Client: The target is phosphohistidine phosphatase SixA from a Gammaproteobacteria bacterium.

Target sequence: MRLYLMRHGEAEPGLDYDANRALTARGHANNLAVARQWRTRITHMPIAFCSPYLRAQQTAADLRSIIPELEFNSSDWLVHSAAIAAVFSQLSAASEKQVVAMADASISSDVNAIAAQDILLVGHNPLLSQVWNDLLDGDGQHRFGLSTSHLVSIDAAVPASACGSFVYTISP

Starting minibinder sequence: MSLPQEQLAHVQRMKGLVAKMQAKAELIESDGKRKKRLKQLKKMEDRLNKSEEKLKGKVAKEEAAQ

Predicted complex (target, then binder):
Amino acid sequence: MRLYLMRHGEAEPGLDYDANRALTARGHANNLAVARQWRTRITHMPIAFCSPYLRAQQTAADLRSIIPELEFNSSDWLVHSAAIAAVFSQLSAASEKQVVAMADASISSDVNAIAAQDILLVGHNPLLSQVWNDLLDGDGQHRFGLSTSHLVSIDAAVPASACGSFVYTISP
Amino acid sequence: MSLPQEQLAHVQRMKGLVAKMQAKAELIESDGKRKKRLKQLKKMEDRLNKSEEKLKGKVAKEEAAQ
């Protein structure tokens, strides 16, 4: 599976727990620049999840303005204060659903209808940076910081600790 | 409880599902379709085995540190 992690764009000054902080004009412009670059690299449309916080929702809307095929699921497990274990539990559930769908198609003779399901997460730091580092190295400590509007692509058989391989990043 | 223990359990469930898919794939009548499907499932099994090995190492390391 391919997993994409994107931090929301630059937001107006304020506190991290303020769910109503809006993106700056630069935040919107950076999101659009990333979306235009990323659009050319998508091979399969991912299922998308985003934090219910305004700045993440606005980032999702900016992505959809360039890639209207994206369908976002507003997800409380991606809010600023969410636990890394909750993120991995949700990714595991989505990954299992994909394998179950493949198993059902193997029962039917029409196995060519199976589509690989990739996943996009739009959310906040430090949570998304912790997820990224844990997928690559498995200790959950920050070694790489995901900047606002940046997207990272990770390949994994399962979305689990130390089971990911870096593919690329996109910066505005 | 621990994140690596949950992830290991997840990998083990995924291996069980792949094993079911391999058994069903053996029943595909077309030799070409059967061979293609079994090759895909073998690649997935190999990736899951590698992930399981890494996660078993993490669980053992965390248990030793407790």

Consultant: All structures and outcomes here are computed predictions about the interface, not measurements.

Client: The first trial changes binder Met21 to Leu and Arg47 to Asn. Is binding tightened or loosened?

Consultant: Neither, by the prediction, so the starting design stays as the reference for comparison. Position 21 lets go of target Met102 and Ala103, while position 47 loses its salt bridge to target Asp155 and meets Cys163. The binder shifts and forms other contacts, which may compensate.

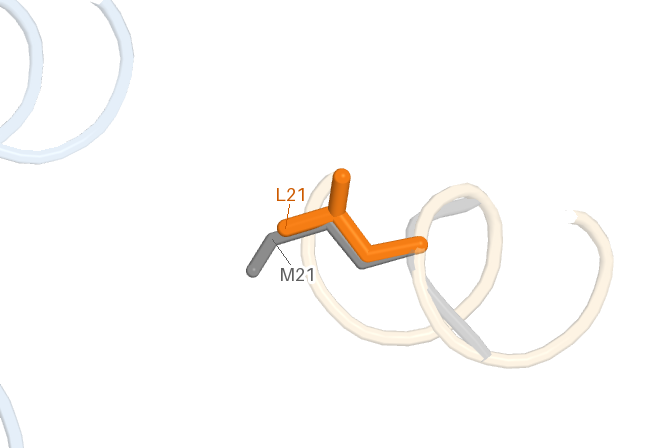
Met21 to Leu, with the old binder overlaid on the new pose: the old side chain is gray, the new one orange, and target residues, blue elsewhere, are too distant to draw. Here and below, any dashes link polar atoms that lie close in one sampled model; the description keeps to bonds found in a majority of the models.

Client: Does Gly16 to Lys with Leu17 to Ala favour or disfavour binding?

Consultant: It is predicted to do neither, and the reference stands. Position 16 has no lasting target contact either way. Leu17 rests against target Val99 and Val100, whereas the smaller Ala only grazes Val99 and Ala103. The contacts leave this tolerance unexplained.

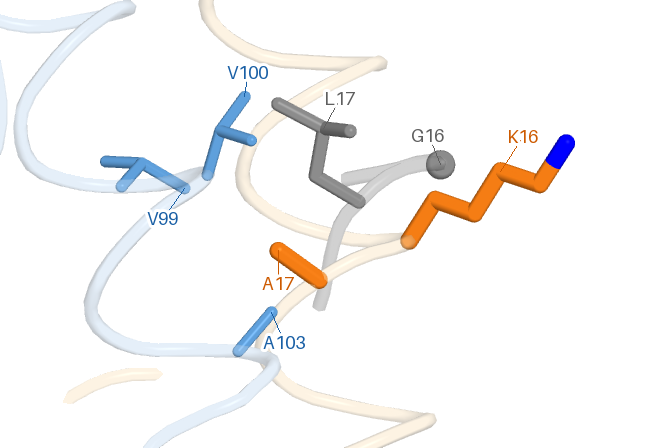
Leu17 to Ala and Gly16 to Lys, with target Val99, Val100 and Ala103.

Client: What happens to affinity with Pro4 to Tyr and Ser51 to Thr?

Consultant: Predicted affinity rises sharply, and this becomes the reference. Tyr4 reaches target Ser161, where Pro had no stable contact. Thr51 stays against target Cys163 and brings an extra methyl group. Binder Gln7 also gains a hydrogen bond to target Ser161, and binder Lys20 a salt bridge to target Asp104. Either edit, or both, could be responsible.

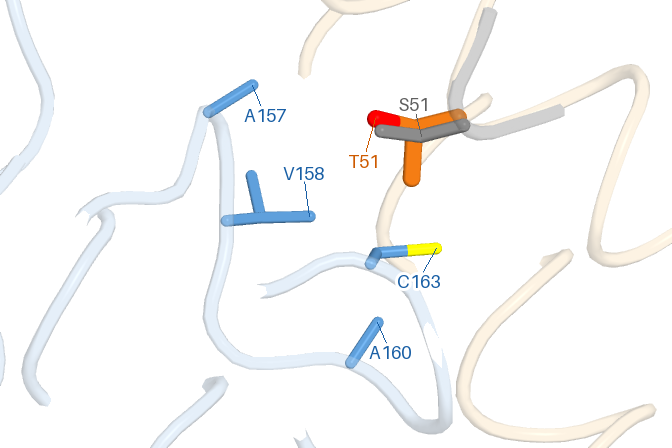
Ser51 to Thr, with target Ala157, Val158, Ala160 and Cys163.

Client: Is Ile28 to Thr with Met44 to Glu a gain or a loss?

Consultant: A predicted loss. Thr28 gives up a faint contact with target Ile107. Met44 lies against target Ile114 and Ala115, but Glu keeps only Ala115. A charge probably suits this nonpolar patch poorly.

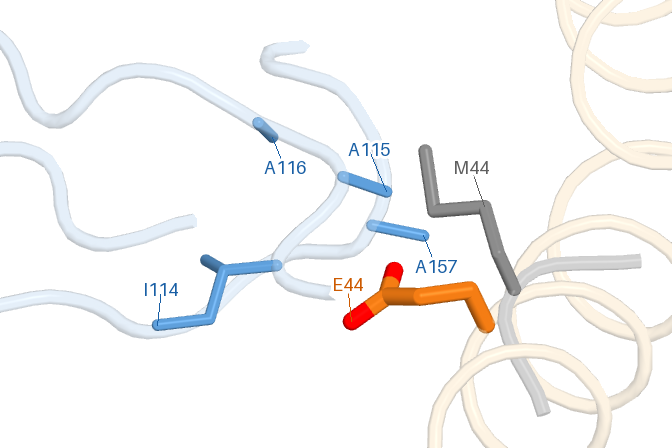
Met44 to Glu, with target Ile114, Ala115, Ala116 and Ala157.

Client: With Lys24 to Tyr and Thr51 to Ser, is binding tightened or loosened?

Consultant: Loosened, as modelled. Lys24 hydrogen-bonds to the target backbone at Ala103 and Ala105, as a flexible amine readily can, while Tyr merely brushes Ser106 and Ile107. Ser51 still meets target Cys163, though losing the methyl may matter too.

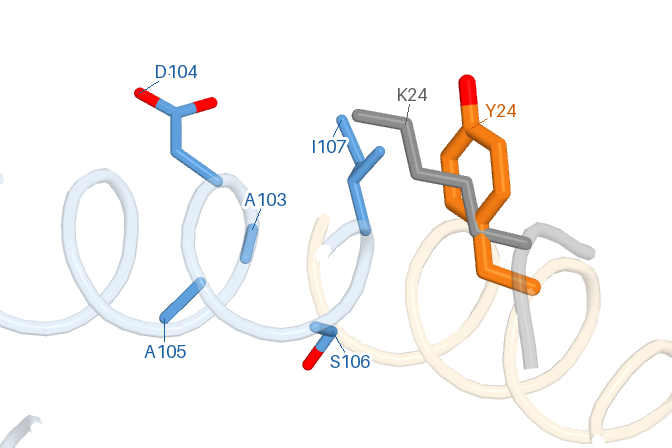
Lys24 to Tyr, with target Ala103 through Ile107.

Client: Does Tyr4 to Asn with Met21 to Leu favour or disfavour binding?

Consultant: It strongly disfavours predicted binding. Asn4 loses the ring's contact with target Ser161, and binder Gln7 and His10 lose hydrogen bonds to target Ser161 and Glu96. Leu21 retains target Met102 and Ala103, which suggests, without proving, that position 4 matters more.

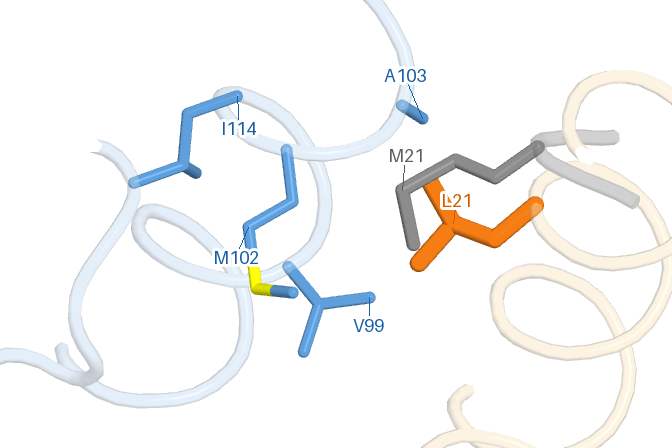
Met21 to Leu, with target Val99, Met102, Ala103 and Ile114.

Client: How does affinity respond to Arg37 to Lys and Leu55 to Asn?

Consultant: Computed affinity falls steeply. Position 37 moves from target Ile114 to Val111. Leu55 sits against target Ala160, which the polar Asn hardly reaches, so lost hydrophobic packing is one plausible cause.

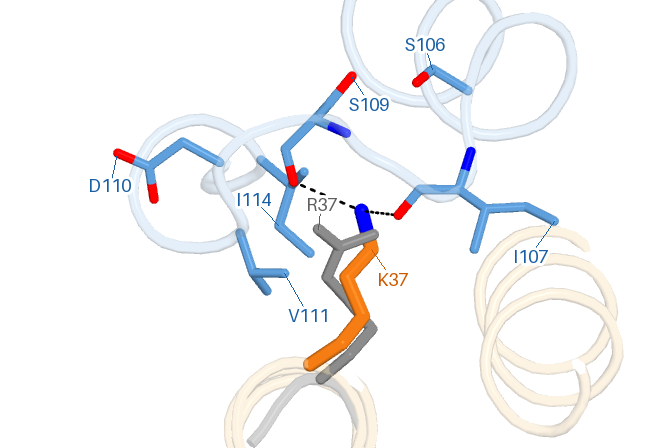
Arg37 to Lys, with target Ile107, Asp110, Val111 and Ile114.

Client: Would you call Leu3 to Gly with Arg37 to Ala a gain or a loss?

Consultant: A loss, on the prediction. Gly3 has no side chain to replace Leu against target Ala85 and Phe88, and Ala37 only skims target Ile114, where Arg rested. Both edits remove packing surface.

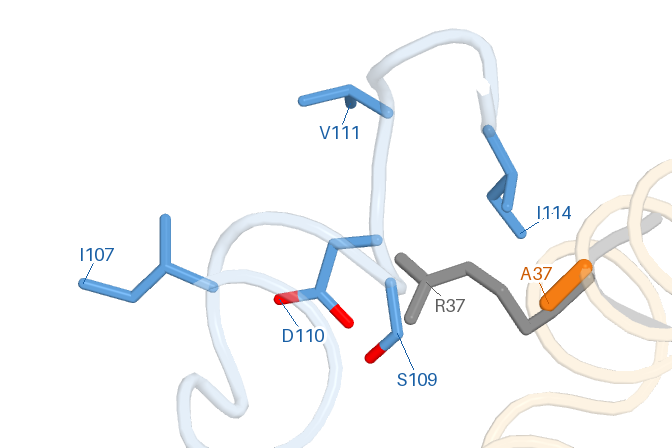
Arg37 to Ala, with target Ile107, Val111 and Ile114.

Client: Do Leu3 to Met and Leu27 to Tyr tighten or loosen binding?

Consultant: They are predicted to tighten it, and both enter the reference. Met3 keeps target Ala85 and Phe88 and adds Ile84, perhaps because its longer, flexible chain follows this hydrophobic patch better. Tyr27, like Leu, only grazes target Ile107, though its contribution cannot be separated out.

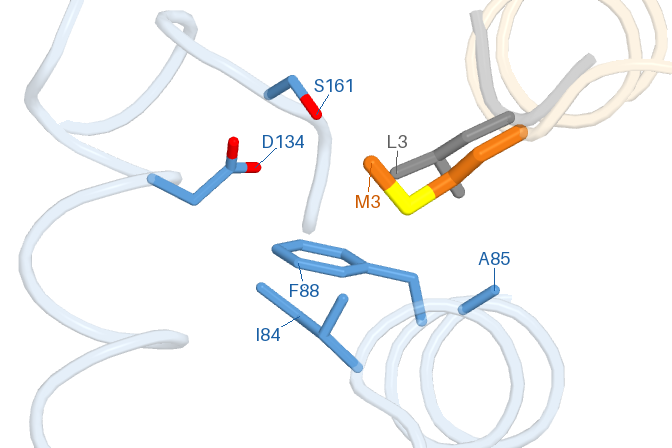
Leu3 to Met, with target Ile84, Ala85 and Phe88.

Client: What happens to affinity when Arg13 to Val and Arg37 to Phe are introduced?

Consultant: Modelled affinity falls a long way. Val13 touches target Glu96 but cannot replace Arg's salt bridge to it. Phe37 spreads from target Ile114 onto Ile107 and Val111, yet binder Met44 loses Ile114 and binder Gln40 loses its hydrogen bond to target Asn112. The ring may gain contact at its neighbours' expense.

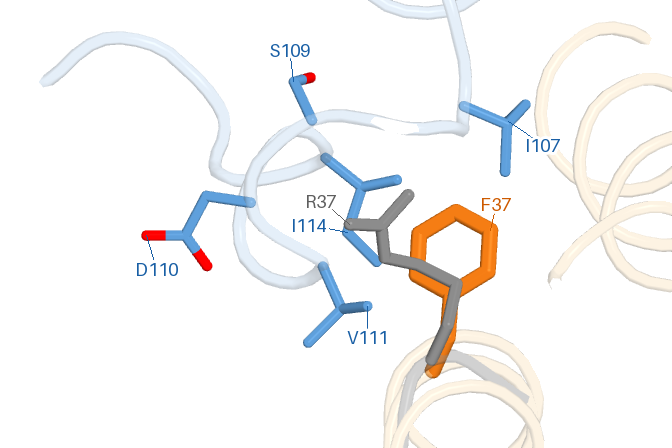
Arg37 to Phe, with target Ile107, Val111 and Ile114.

Client: Is the trial of Tyr4 to Phe and Gln7 to Phe a gain or a loss?

Consultant: A large predicted loss. Phe4 still lies against target Ser161. Phe7 contacts target Phe88, Ala160 and Ser161, but forfeits Gln's hydrogen bonds to the Ser161 side chain and backbone. Added packing seems a poor substitute for that polar pairing, although Tyr4's missing hydroxyl could also count.

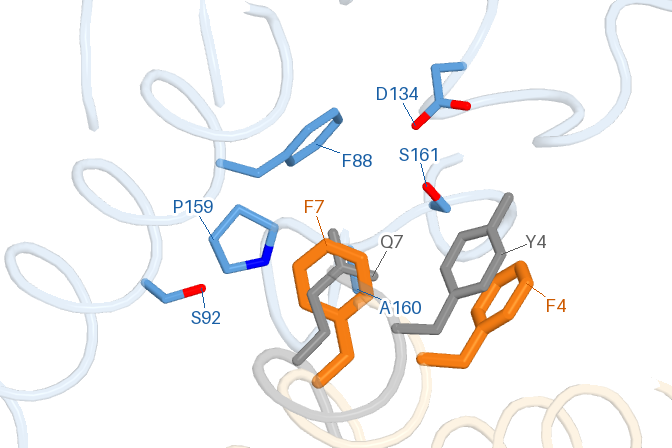
Gln7 to Phe and Tyr4 to Phe, with target Phe88, Ala160 and Ser161.

Client: With Ser2 to Thr and Lys58 to Leu, is binding tighter or looser?

Consultant: Tighter, by the prediction, and the reference takes both edits. Position 2 makes no lasting target contact, and Leu58 meets target Ser161 as Lys did. Binder Lys54 even loses a hydrogen bond to the backbone of target Ala162, so the contacts do not explain the gain.

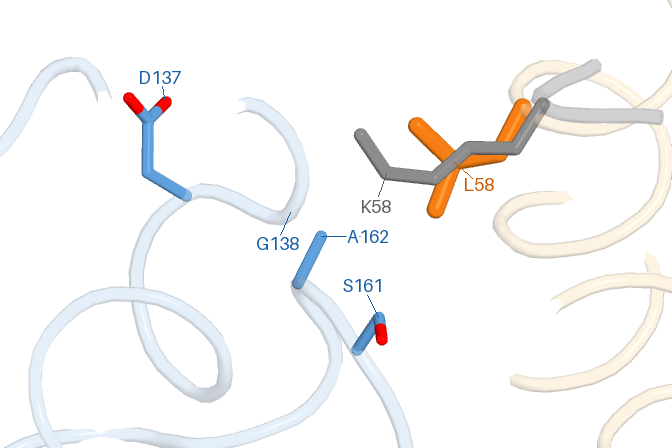
Lys58 to Leu, with target Asp137, Gly138, Ser161 and Ala162.

Client: Do Arg37 to Ile and Arg47 to Glu favour or disfavour binding?

Consultant: They heavily disfavour it, as computed. In this reference Arg37 hydrogen-bonds to the backbone of target Ser109; Ile instead leans on Ile107. Glu47 keeps target Ala157 but loses the Asp155 salt bridge and the Ala156 backbone hydrogen bond. Placing an acid near that aspartate may add repulsion.

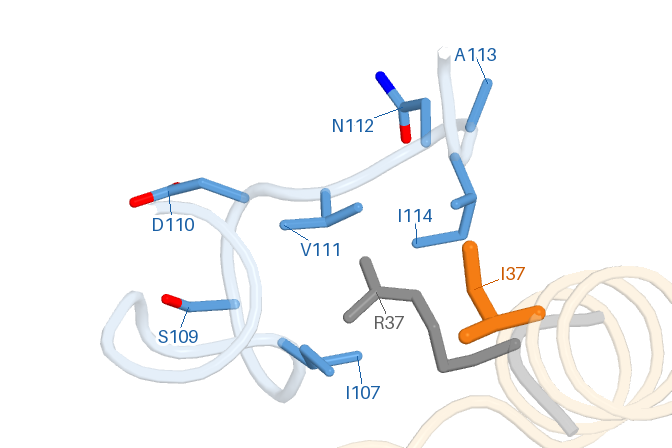
Arg37 to Ile, with target Ile107, Ser109 and Ile114.

Client: What do Leu48 to Trp and Lys54 to Phe do to affinity?

Consultant: Expected affinity drops sharply. Position 48 trades light contact with target Ala157 and Val158 for light contact with Gln117. Phe54 keeps target Cys163 but swaps Ala162 for Ala157. The binder repositions, possibly to accommodate the rings, and its Met3 leaves target Ile84 and Ala85.

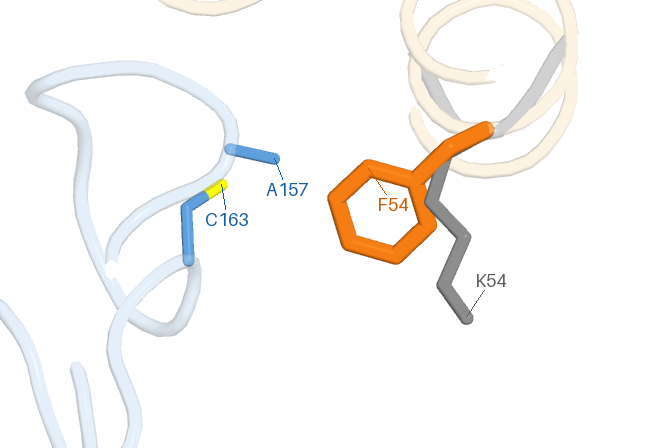
Lys54 to Phe, with target Ala157 and Cys163 and the old binder overlaid on the new pose.

Client: Is Met21 to Gln with Met44 to Phe a gain or a loss, in your view?

Consultant: A heavy loss in predicted binding. Gln21 leaves target Met102 and Ala103 for Ile114, while Phe44 keeps Ile114 and adds Ala157. Binder Lys20 also loses its salt bridge to target Asp104, suggesting that this stretch of the first helix sits less well.

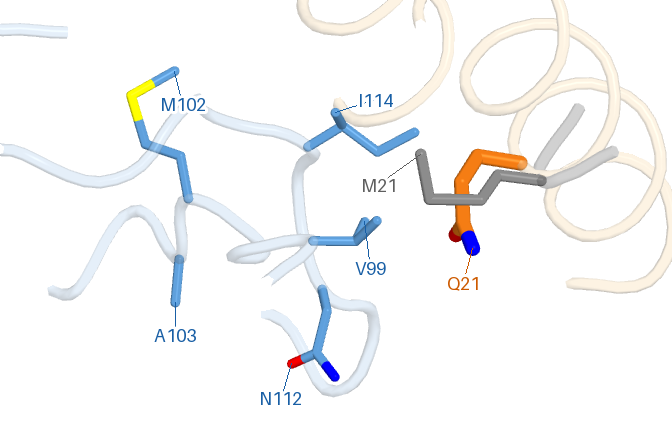
Met21 to Gln, with target Met102, Ala103 and Ile114.

Client: Do Arg13 to Lys and Ile28 to Thr tighten or loosen binding?

Consultant: They loosen it greatly in the prediction. In the reference, Arg13 pairs with target Glu96 and Ile28 rests on target Ile107. The variant cannot be placed reliably, so its contacts are unknown. Keeping the positive charge is not enough to make this pair of edits tolerable.

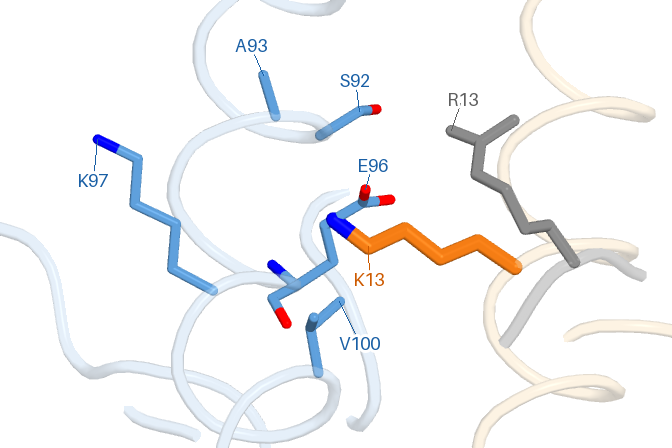
Arg13 to Lys, overlaid on the reference pose, with target Ser92, Glu96 and Val100.

Client: Does Thr51 to Ser with Leu58 to Met favour or disfavour binding?

Consultant: It strongly disfavours modelled binding. Thr51 and Leu58 contact target Cys163 and Ser161 respectively, but the variant's placement is too uncertain to show what replaces that. This edit at position 51 also accompanied an earlier decline, hinting that the methyl helps, though neither trial isolates it.

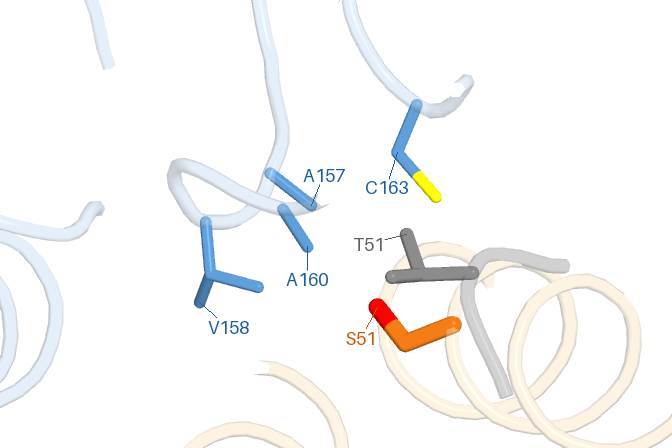
Thr51 to Ser, overlaid on the reference pose, with target Val158, Ala160 and Cys163.

Client: Where does affinity go with Arg13 to Gly and Tyr27 to Ile?

Consultant: Predicted affinity falls far. Gly13 loses the salt bridge to target Glu96, and Ile27 loses a glancing contact with target Ile107. The bridge from binder Lys20 to target Asp104 goes too. Glycine may also weaken the helix.

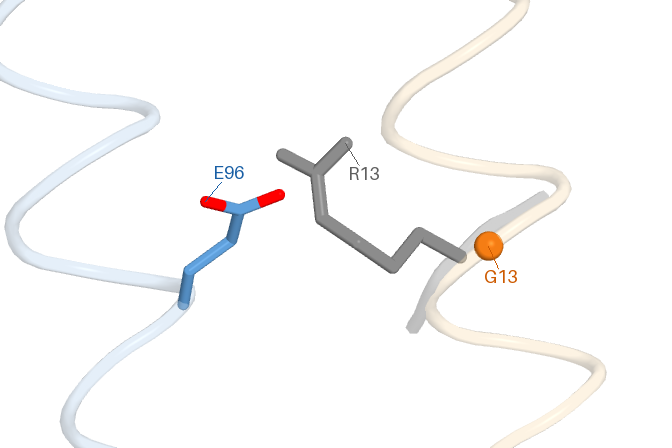
Arg13 to Gly, with target Glu96.

Client: Is Met3 to Phe with Leu55 to Ile a gain or a loss?

Consultant: A large loss, as predicted. Phe3 keeps target Ile84, Ala85 and Phe88 and adds Asp134, while Ile55 leaves target Ala160 and only brushes Ser161. The rigid ring or Ile's different branching may spoil the fit.

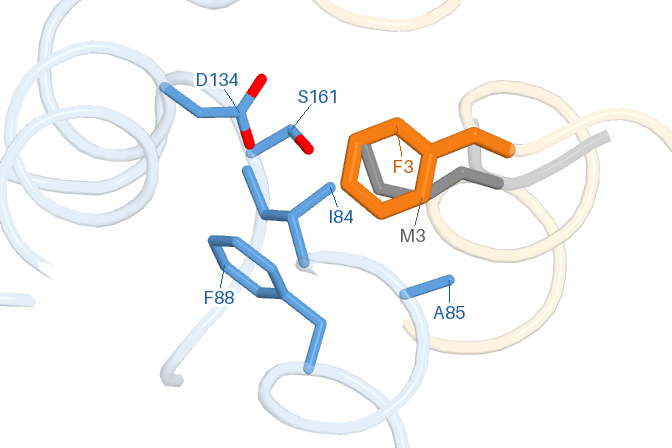
Met3 to Phe, with target Ile84, Ala85, Phe88 and Asp134.

Client: Which design is best overall?

Consultant: The one carrying Ser2 to Thr, Leu3 to Met, Pro4 to Tyr, Leu27 to Tyr, Ser51 to Thr and Lys58 to Leu. It is predicted to bind far better than the start, with a confidently modelled interface.

Final sequence: MTMYQEQLAHVQRMKGLVAKMQAKAEYIESDGKRKKRLKQLKKMEDRLNKTEEKLKGLVAKEEAAQ

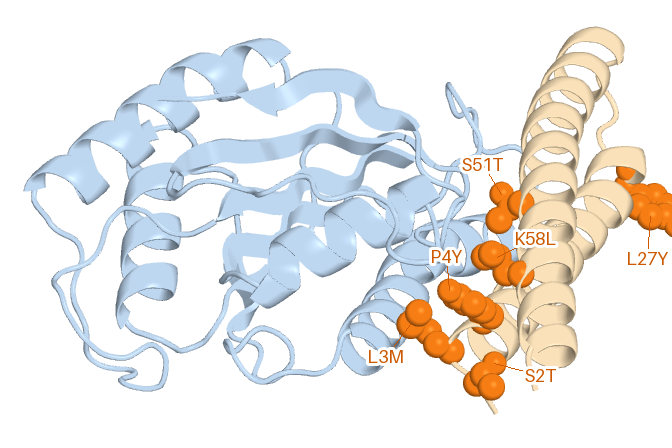
The final complex, with the target pale blue, the binder pale orange and side chains that differ from the start as orange spheres.

Client: What does this target want from a binder?

Consultant: The predictions favour two helices combining fitted nonpolar packing with specific polar contacts, though paired edits make each position's preference an inference.

On the binder's first helix, they favour flexible, hydrophobic Met3 against target Ile84, Ala85 and Phe88, with aromatic Tyr4 and hydrogen-bonding Gln7 at target Ser161. Binder His10, Met14 and Met21 follow the target helix from Ser92 to Ala103. Positive side chains supply polar links: Arg13 to target Glu96, Lys20 to target Asp104, and Lys24 to the nearby target backbone.

On the second helix, they favour Arg37 and Gln40 bonding to the target loop from Ser109 to Asn112, nonpolar Met44 on target Ile114, and positive Arg47 at target Asp155. Binder Thr51, Leu55 and Leu58 supply packing against target Cys163, Ala160 and Ser161 respectively.

They argue against acids at binder positions 44 and 47, glycine at 3 or 13, and replacing Leu55 with Asn or Ile. Variants with new rings at 3, 7, 37, 44, 48 or 54 also fare much worse in the predictions, even where the ring touches more of the target.